The target is a DUF861 domain-containing protein from Alphaproteobacteria.

Target sequence: MTETRLDYERDGTTYVGEWAADVGAWRVHYDEWEFCHVLEGVCELTPDGGAPQRYTAGDSFVIEPGFSGVWRVVEPMRKRFVVRIG

Starting antibody Fv, with heavy (HC) and light (LC) chains each numbered sequentially: VH: QVQLPESGPRLVKPSETLSLTCSVSGESLNTPNNIATWIRQHPGKGLEWIGNIYNSGRTNYSPSLKTRLTISIDTSKNQFYLRLNSATAADTAVYYCARTVKRKSEKHNNFDYDPVWGQGTTVTVSS VL: DIVMTQSPLSLPVTPGEPASISCRSSQSLSRPHLIDKLDWYLQKPGQSPQLLIYLASFRASGVPDRFSGSGSGTYFTLKISRVEAEDVGVYYCMQSSRPPPTFGQGTKVEIK

Predicted complex (target, then binder):
Amino acid sequence: MTETRLDYERDGTTYVGEWAADVGAWRVHYDEWEFCHVLEGVCELTPDGGAPQRYTAGDSFVIEPGFSGVWRVVEPMRKRFVVRIG
Amino acid sequence: QVQLPESGPRLVKPSETLSLTCSVSGESLNTPNNIATWIRQHPGKGLEWIGNIYNSGRTNYSPSLKTRLTISIDTSKNQFYLRLNSATAADTAVYYCARTVKRKSEKHNNFDYDPVWGQGTTVTVSS
Amino acid sequence: DIVMTQSPLSLPVTPGEPASISCRSSQSLSRPHLIDKLDWYLQKPGQSPQLLIYLASFRASGVPDRFSGSGSGTYFTLKISRVEAEDVGVYYCMQSSRPPPTFGQGTKVEIK
Repeated sequence: MTETRLDYERDGTTYVGEWAADVGAWRVHYDEWEFCHVLEGVCELTPDGGAPQRYTAGDSFVIEPGFSGVWRVVEPMRKRFVVRIG
Repeated sequence: QVQLPESGPRLVKPSETLSLTCSVSGESLNTPNNIATWIRQHPGKGLEWIGNIYNSGRTNYSPSLKTRLTISIDTSKNQFYLRLNSATAADTAVYYCARTVKRKSEKHNNFDYDPVWGQGTTVTVSS
Repeated sequence: DIVMTQSPLSLPVTPGEPASISCRSSQSLSRPHLIDKLDWYLQKPGQSPQLLIYLASFRASGVPDRFSGSGSGTYFTLKISRVEAEDVGVYYCMQSSRPPPTFGQGTKVEIK
């Protein structure tokens, strides 16, 4: 279960909001750029062919265009995000 | 009530520039989140997106028209414009302008929008 | 460009009966965190297009609740629960998830 709240949009290319998810794992592919700031919970991102990278409350990270891998929510989480398209 | 009449020459000679004006009344174009759009419809065919311009001045153009296309906006006149250079008979169509303002929704977690369209103007490219 | 393919292209209907139109995209319209930007328009005879459904499933202002949209990814559906005579015209889907925005070829709905 995931949920998104959009707070800001500009020119169809920049989105700012908050995302929440329950425990689970799924494959993702980004051709977008995304900044994440974890507010609560724990996630692990595992790039294809790479090691899991773990993030907890207070952590910030960037997902670069071209990322493919698994997004795993270890503890129910919330994050703020900025997505840029193109 | 918001109205978007399109105006400009209805007959354009081949190789000349097709120029249209969309005049907006009832609401100001000088608002955040304004998106001004041009769409056309060839005789007996479906809709084709041409391009848009945001309040920021950012433009997006259909790749097939990009090399000939300019869209601009003049918020002081509450107008936006289409220029399509080097017109050919293939540019004969009804041209629509449309304007959208995106607003945060009170009913869901996304933005609402409801574009207002002009009535359309037929432009014929012919000798 | 993403190709939007509508089916059927012609849809004769009887008033009071349900109708359904599908729209399939050549690529997924999904993006992280965003609802698919898939809209439905109706162009009534002699009129400009009017928005019916945006973001796949939300009705535009003033649109009767007999119109509903659903779908995600590559497959989307517009349904009319009980067709009325005023619903005739050409229906278009349009995607704006990936530039450039593109329309489907249209579905002509008419009373048989």

All structures and effects described here were predicted computationally, and none was measured in a laboratory.

## Mutant 1

With HC N109L and LC P32Y, predicted affinity fell sharply relative to the starting design. In CDR-H3, HC Leu109 kept the backbone hydrogen bond to target Leu6. In CDR-L1, LC Tyr32 left target Tyr30 for Val83 and Ile85, while LC Arg31 lost contact with Ile85. The ring may have displaced its neighbor, but neither replacement was isolated.

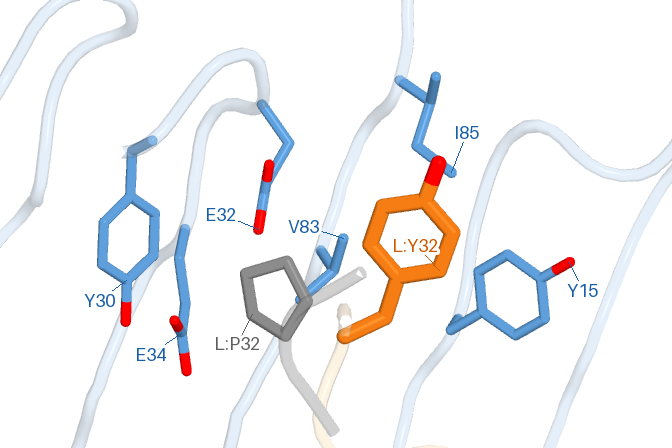
LC P32Y near target Tyr30, Val83 and Ile85, with the old side chain gray, the new one orange and target residues blue. These views use one predicted model apiece and draw its polar contacts as dashes; the text counts only contacts that most of the models share.

## Mutant 2

LC L34W with LC K37L was computed to be unfavorable. LC Trp34 extended leucine's contacts with target Leu6 and Tyr15 to Val83 and Ile85, and neither residue at LC 37 bound steadily. However, HC Lys102 lost its salt bridge to target Glu9, suggesting that the added bulk may have unsettled the interface.

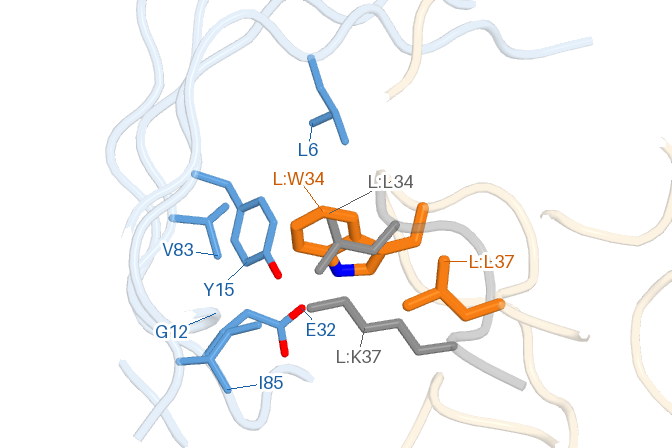
LC L34W and K37L with target Leu6, Tyr15, Val83 and Ile85.

## Mutant 3

LC P32I and LC D36E left predicted affinity essentially unchanged, and the starting design was retained. LC Ile32 touched target Tyr30 and Glu32 as proline had, while neither acid at LC 36 made steady contact.

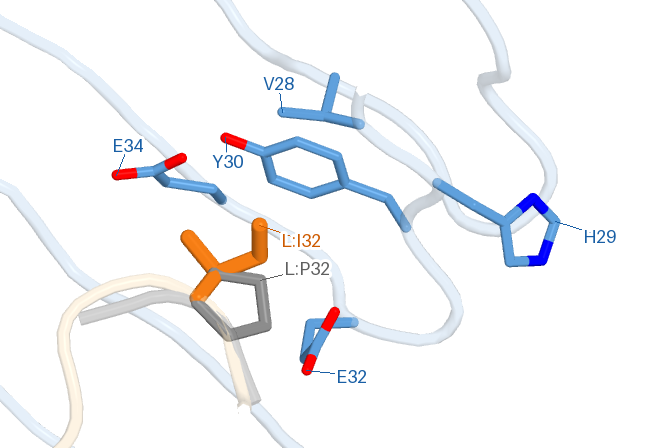
LC P32I beside target Tyr30 and Glu32.

## Mutant 4

Predicted affinity rose with HC P32E and LC H33E, and this mutant became the current lead. LC His33 had lain against target Trp19 and Phe81, hydrogen bonding to Glu34 and Lys79. Glutamate kept the aromatic contacts, formed a salt bridge with Lys79 and hydrogen bonded to Tyr30, perhaps offsetting its proximity to the target's acidic Glu32 and Glu34. HC 32, in CDR-H1, made no steady contact in either form, although an indirect contribution remained possible.

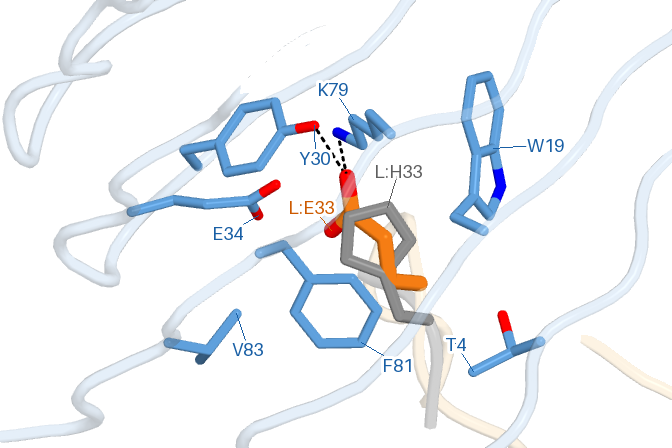
LC H33E among target Trp19, Tyr30, Glu34, Lys79 and Phe81.

## Mutant 5

The combination of HC R58Y and HC N110F was computed to be favorable and was carried forward. In CDR-H2, HC Tyr58 contacted target Asp11 and Thr13, where arginine in the current lead had reached only Asp11. HC Phe110 added target Thr4 to asparagine's contact with Leu6. Either ring, or both, may have helped by covering more surface.

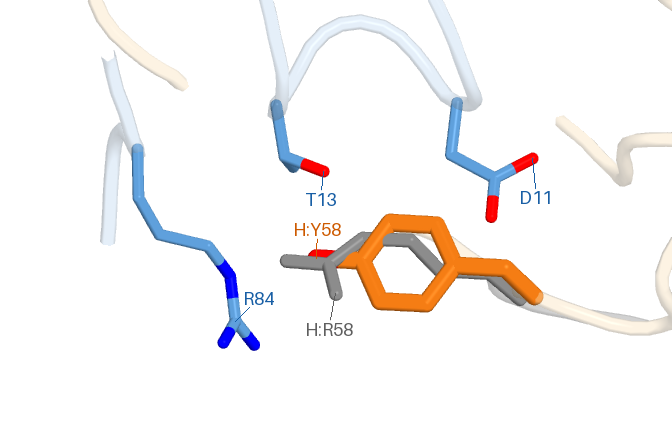
HC R58Y near target Asp11 and Thr13.

## Mutant 6

HC N109R together with LC E33H produced a large fall in predicted affinity. HC Arg109 exchanged asparagine's hydrogen bonds to target Glu3 and the Thr4 backbone for a salt bridge with Glu3. LC His33 hydrogen bonded to target Lys79 but could not retain glutamate's salt bridge there. Backbone hydrogen bonds to target Glu9 and Asp11 also disappeared, and the new charge pairing evidently did not compensate.

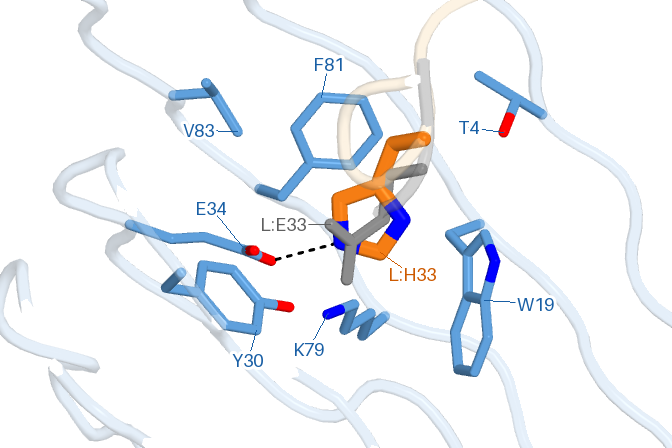
LC E33H with target Trp19, Glu34, Lys79 and Phe81.

## Mutant 7

LC P32Y with LC R98P was computed to be strongly unfavorable. LC Tyr32 spread beyond target Tyr30 to Val28 and His29, hydrogen bonding to the latter's backbone. In CDR-L3, however, proline removed the salt bridge from LC Arg98 to target Asp31. That loss was a plausible cause, though tyrosine had also appeared in an earlier unfavorable pair.

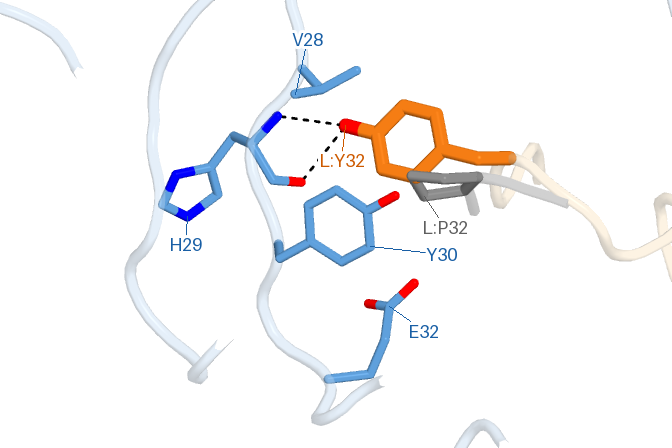
LC P32Y alongside target Val28, His29 and Tyr30.

## Mutant 8

The single replacement LC L34V lowered predicted affinity steeply. Leucine had rested against target Tyr15, whereas valine made no steady contact. The shorter, branched side chain was presumably unable to reach this hydrophobic surface.

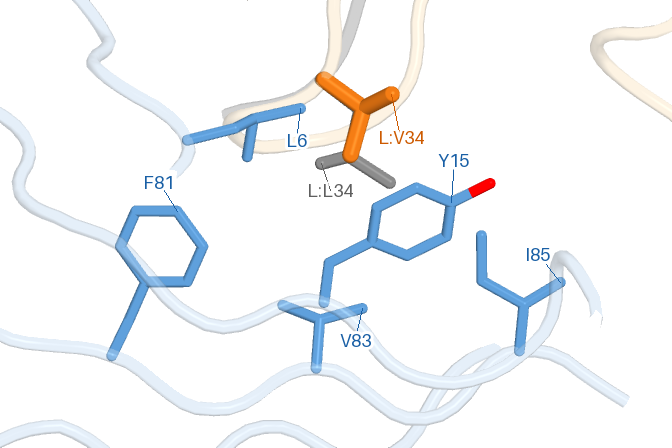
LC L34V facing target Leu6, Tyr15 and Phe81.

## Mutant 9

Predicted affinity fell with HC N109L and LC K37Y. HC Leu109 stayed paired with the target Leu6 backbone but lacked asparagine's hydrogen bonds to Glu3 and Thr4. LC Tyr37 only grazed target Tyr15, to which lysine had hydrogen bonded. Both sites thus gave up polar interactions, and either could have accounted for the decline.

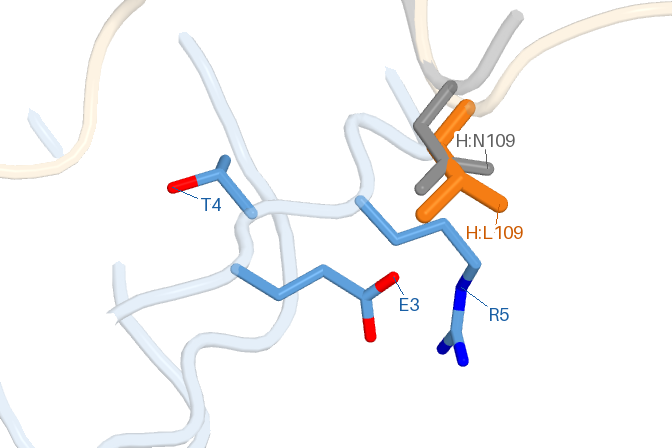
HC N109L beside target Glu3, Thr4 and Arg5.

## Mutant 10

HC F111W and HC Y113F were jointly computed to be unfavorable. HC Trp111 covered the same target strand, Leu6 through Glu9, as phenylalanine, and HC Phe113 lost tyrosine's marginal contact with Glu9. These small differences did not clearly explain the result.

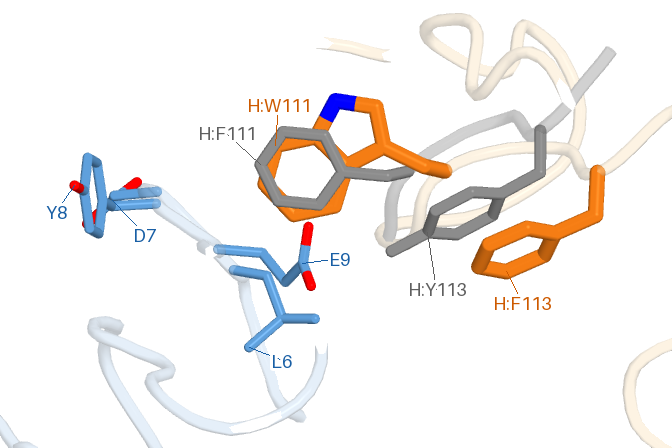
HC F111W and Y113F along target Leu6 through Glu9.

## Mutant 11

LC E33T alone raised predicted affinity and became the current lead. Threonine kept the backbone hydrogen bond to target Thr4 and the contacts with Trp19 and Phe81. It gave up the Lys79 salt bridge but hydrogen bonded to both Lys79 and Glu34, removing the like-charge clash with the latter. Neighboring LC Leu34 also gained contacts with target Phe81 and Val83. A small, neutral hydroxyl side chain appeared to suit this site of mixed charge.

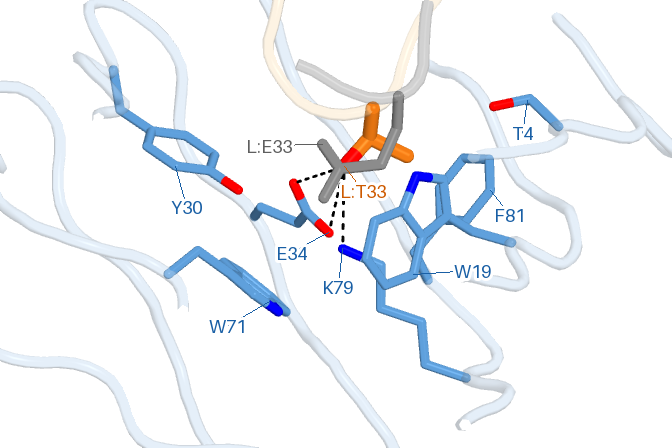
LC E33T among target Thr4, Trp19, Glu34, Lys79 and Phe81.

## Mutant 12

Combining HC K104L with LC R98L caused a large drop in predicted affinity. HC Lys104 and LC Arg98 had formed salt bridges with target Asp7 and Asp31, respectively, while the leucines scarcely reached the target. Losing these charge pairs probably drove the result, in unknown proportions.

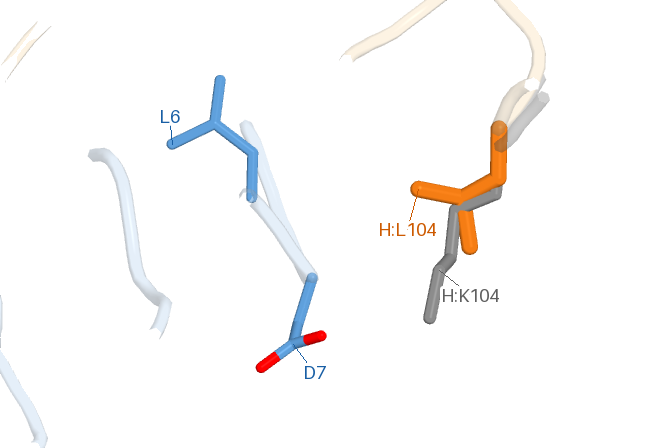
HC K104L near target Leu6 and Asp7.

## Mutant 13

LC L34S was computed to be highly unfavorable. Serine retained none of leucine's contacts with target Tyr15, Phe81 and Val83. As with valine, the side chain was probably too short, and its polarity was a poor match for this patch.

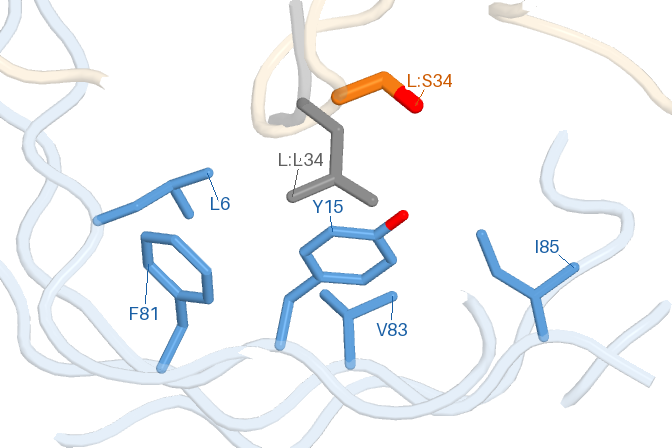
LC L34S opposite target Tyr15, Phe81 and Val83.

## Mutant 14

With LC P32I and LC T33H, predicted affinity declined. LC Ile32 contacted target Tyr30 and Glu32 instead of Val28 and Tyr30. LC His33 preserved threonine's hydrogen bonds, yet LC Leu34 lost target Phe81 and Val83. Because isoleucine had been tolerated in mutant 3, the bulkier histidine was the likelier cause, though it was not tested alone.

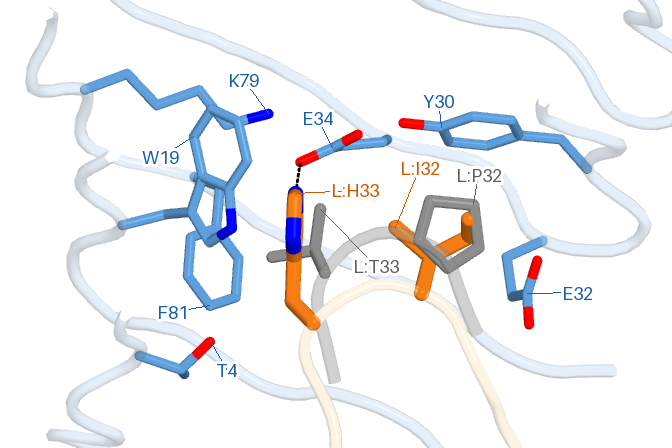
LC T33H and P32I with target Trp19, Tyr30, Glu34 and Phe81.

## Mutant 15

Predicted affinity fell markedly with HC S56A and HC F111Y. HC Ala56 lacked serine's hydrogen bond to target Asp11. HC Tyr111 hydrogen bonded to the target Asp7 backbone but lost phenylalanine's contacts with Tyr8 and Glu9, and the salt bridge from HC Lys104 to Asp7 disappeared. The added hydroxyl may have repositioned the ring, compounding the loss in CDR-H2.

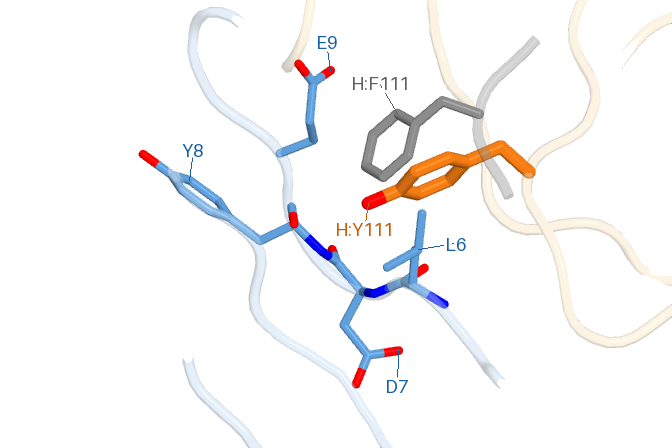
HC F111Y against target Leu6 through Glu9.

## Mutant 16

The pair HC S56K and LC P32R was computed to be very unfavorable. HC Lys56 lost the hydrogen bond to target Asp11 and brought a positive charge near Arg10. LC Arg32 left target Val28 and Tyr30 for Trp19, Trp26 and Trp71. Repulsion, a displaced CDR-L1 or both could have been responsible.

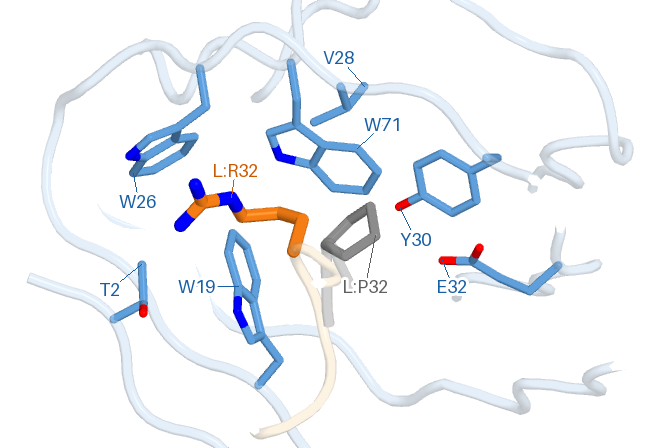
LC P32R with target Trp19, Trp26, Tyr30 and Trp71.

## Mutant 17

HC K102R had no appreciable effect on predicted affinity and was not carried forward. Arginine stayed in contact with target Glu9 without forming lysine's salt bridge, suggesting that this particular bridge was dispensable when a long, basic residue remained.

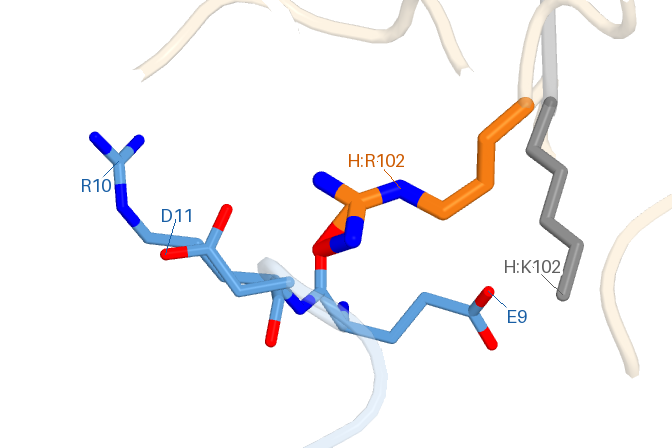
HC K102R next to target Glu9.

## Mutant 18

HC Y54F with LC R31Q reduced predicted affinity greatly. HC Phe54 still lay against target Asp11 and Gly12 but lost tyrosine's hydrogen bond to the Gly12 backbone. LC Gln31 lost arginine's salt bridges to target Asp31 and Glu32 and only brushed Glu32 and Ile85. The lost charge pairing may have mattered more, but the effects were not separated.

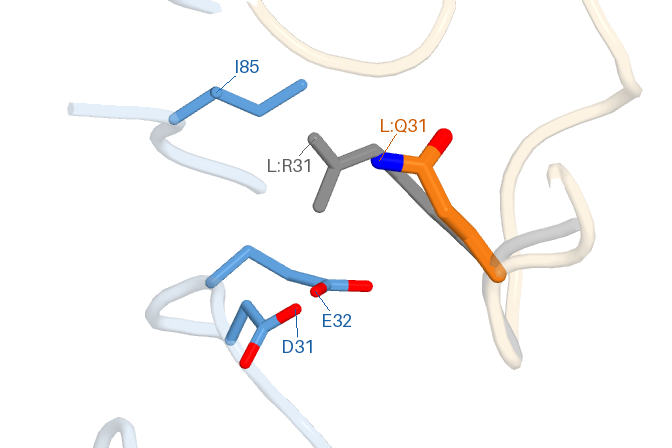
LC R31Q near target Asp31, Glu32 and Ile85.

## Final design and target preferences

Mutant 11 was the best design overall, carrying HC P32E, HC R58Y, HC N110F and LC H33T. Its interface was modelled with confidence, and its predicted affinity was far above that of the starting design.

Final sequence: VH: QVQLPESGPRLVKPSETLSLTCSVSGESLNTENNIATWIRQHPGKGLEWIGNIYNSGYTNYSPSLKTRLTISIDTSKNQFYLRLNSATAADTAVYYCARTVKRKSEKHNFFDYDPVWGQGTTVTVSS VL: DIVMTQSPLSLPVTPGEPASISCRSSQSLSRPTLIDKLDWYLQKPGQSPQLLIYLASFRASGVPDRFSGSGSGTYFTLKISRVEAEDVGVYYCMQSSRPPPTFGQGTKVEIK

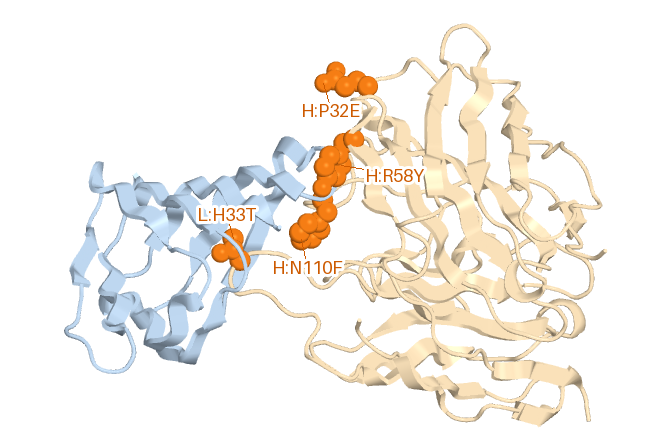
The final complex, with the target pale blue, the binder pale orange and side chains differing from the start shown as orange spheres.

The clearest preferences, supported by single replacements, lay in CDR-L1. The predictions favored a small, neutral hydrogen-bonding residue, threonine, at LC 33 between target Glu34 and Lys79. They favored leucine at LC 34 against target Tyr15, Phe81 and Val83, where shorter side chains were costly.

The remaining preferences rested mostly on paired replacements. The predictions favored basic residues facing the target's acids: LC Arg31 and Arg98 at the Asp31–Glu32 loop, HC Lys104 at Asp7, and lysine or arginine at HC 102 near Glu9. Along the target strand from Glu3 to Glu9, they favored hydrogen-bonding HC Asn109 followed by Phe110 and Phe111. Around target Asp11, they favored HC Tyr54, Ser56 and Tyr58. Changes to avoid included removing those charges or hydrogen-bonding groups, placing tyrosine or arginine at LC 32, and enlarging LC Leu34 or HC Phe111, since extra contacts often failed to raise predicted affinity.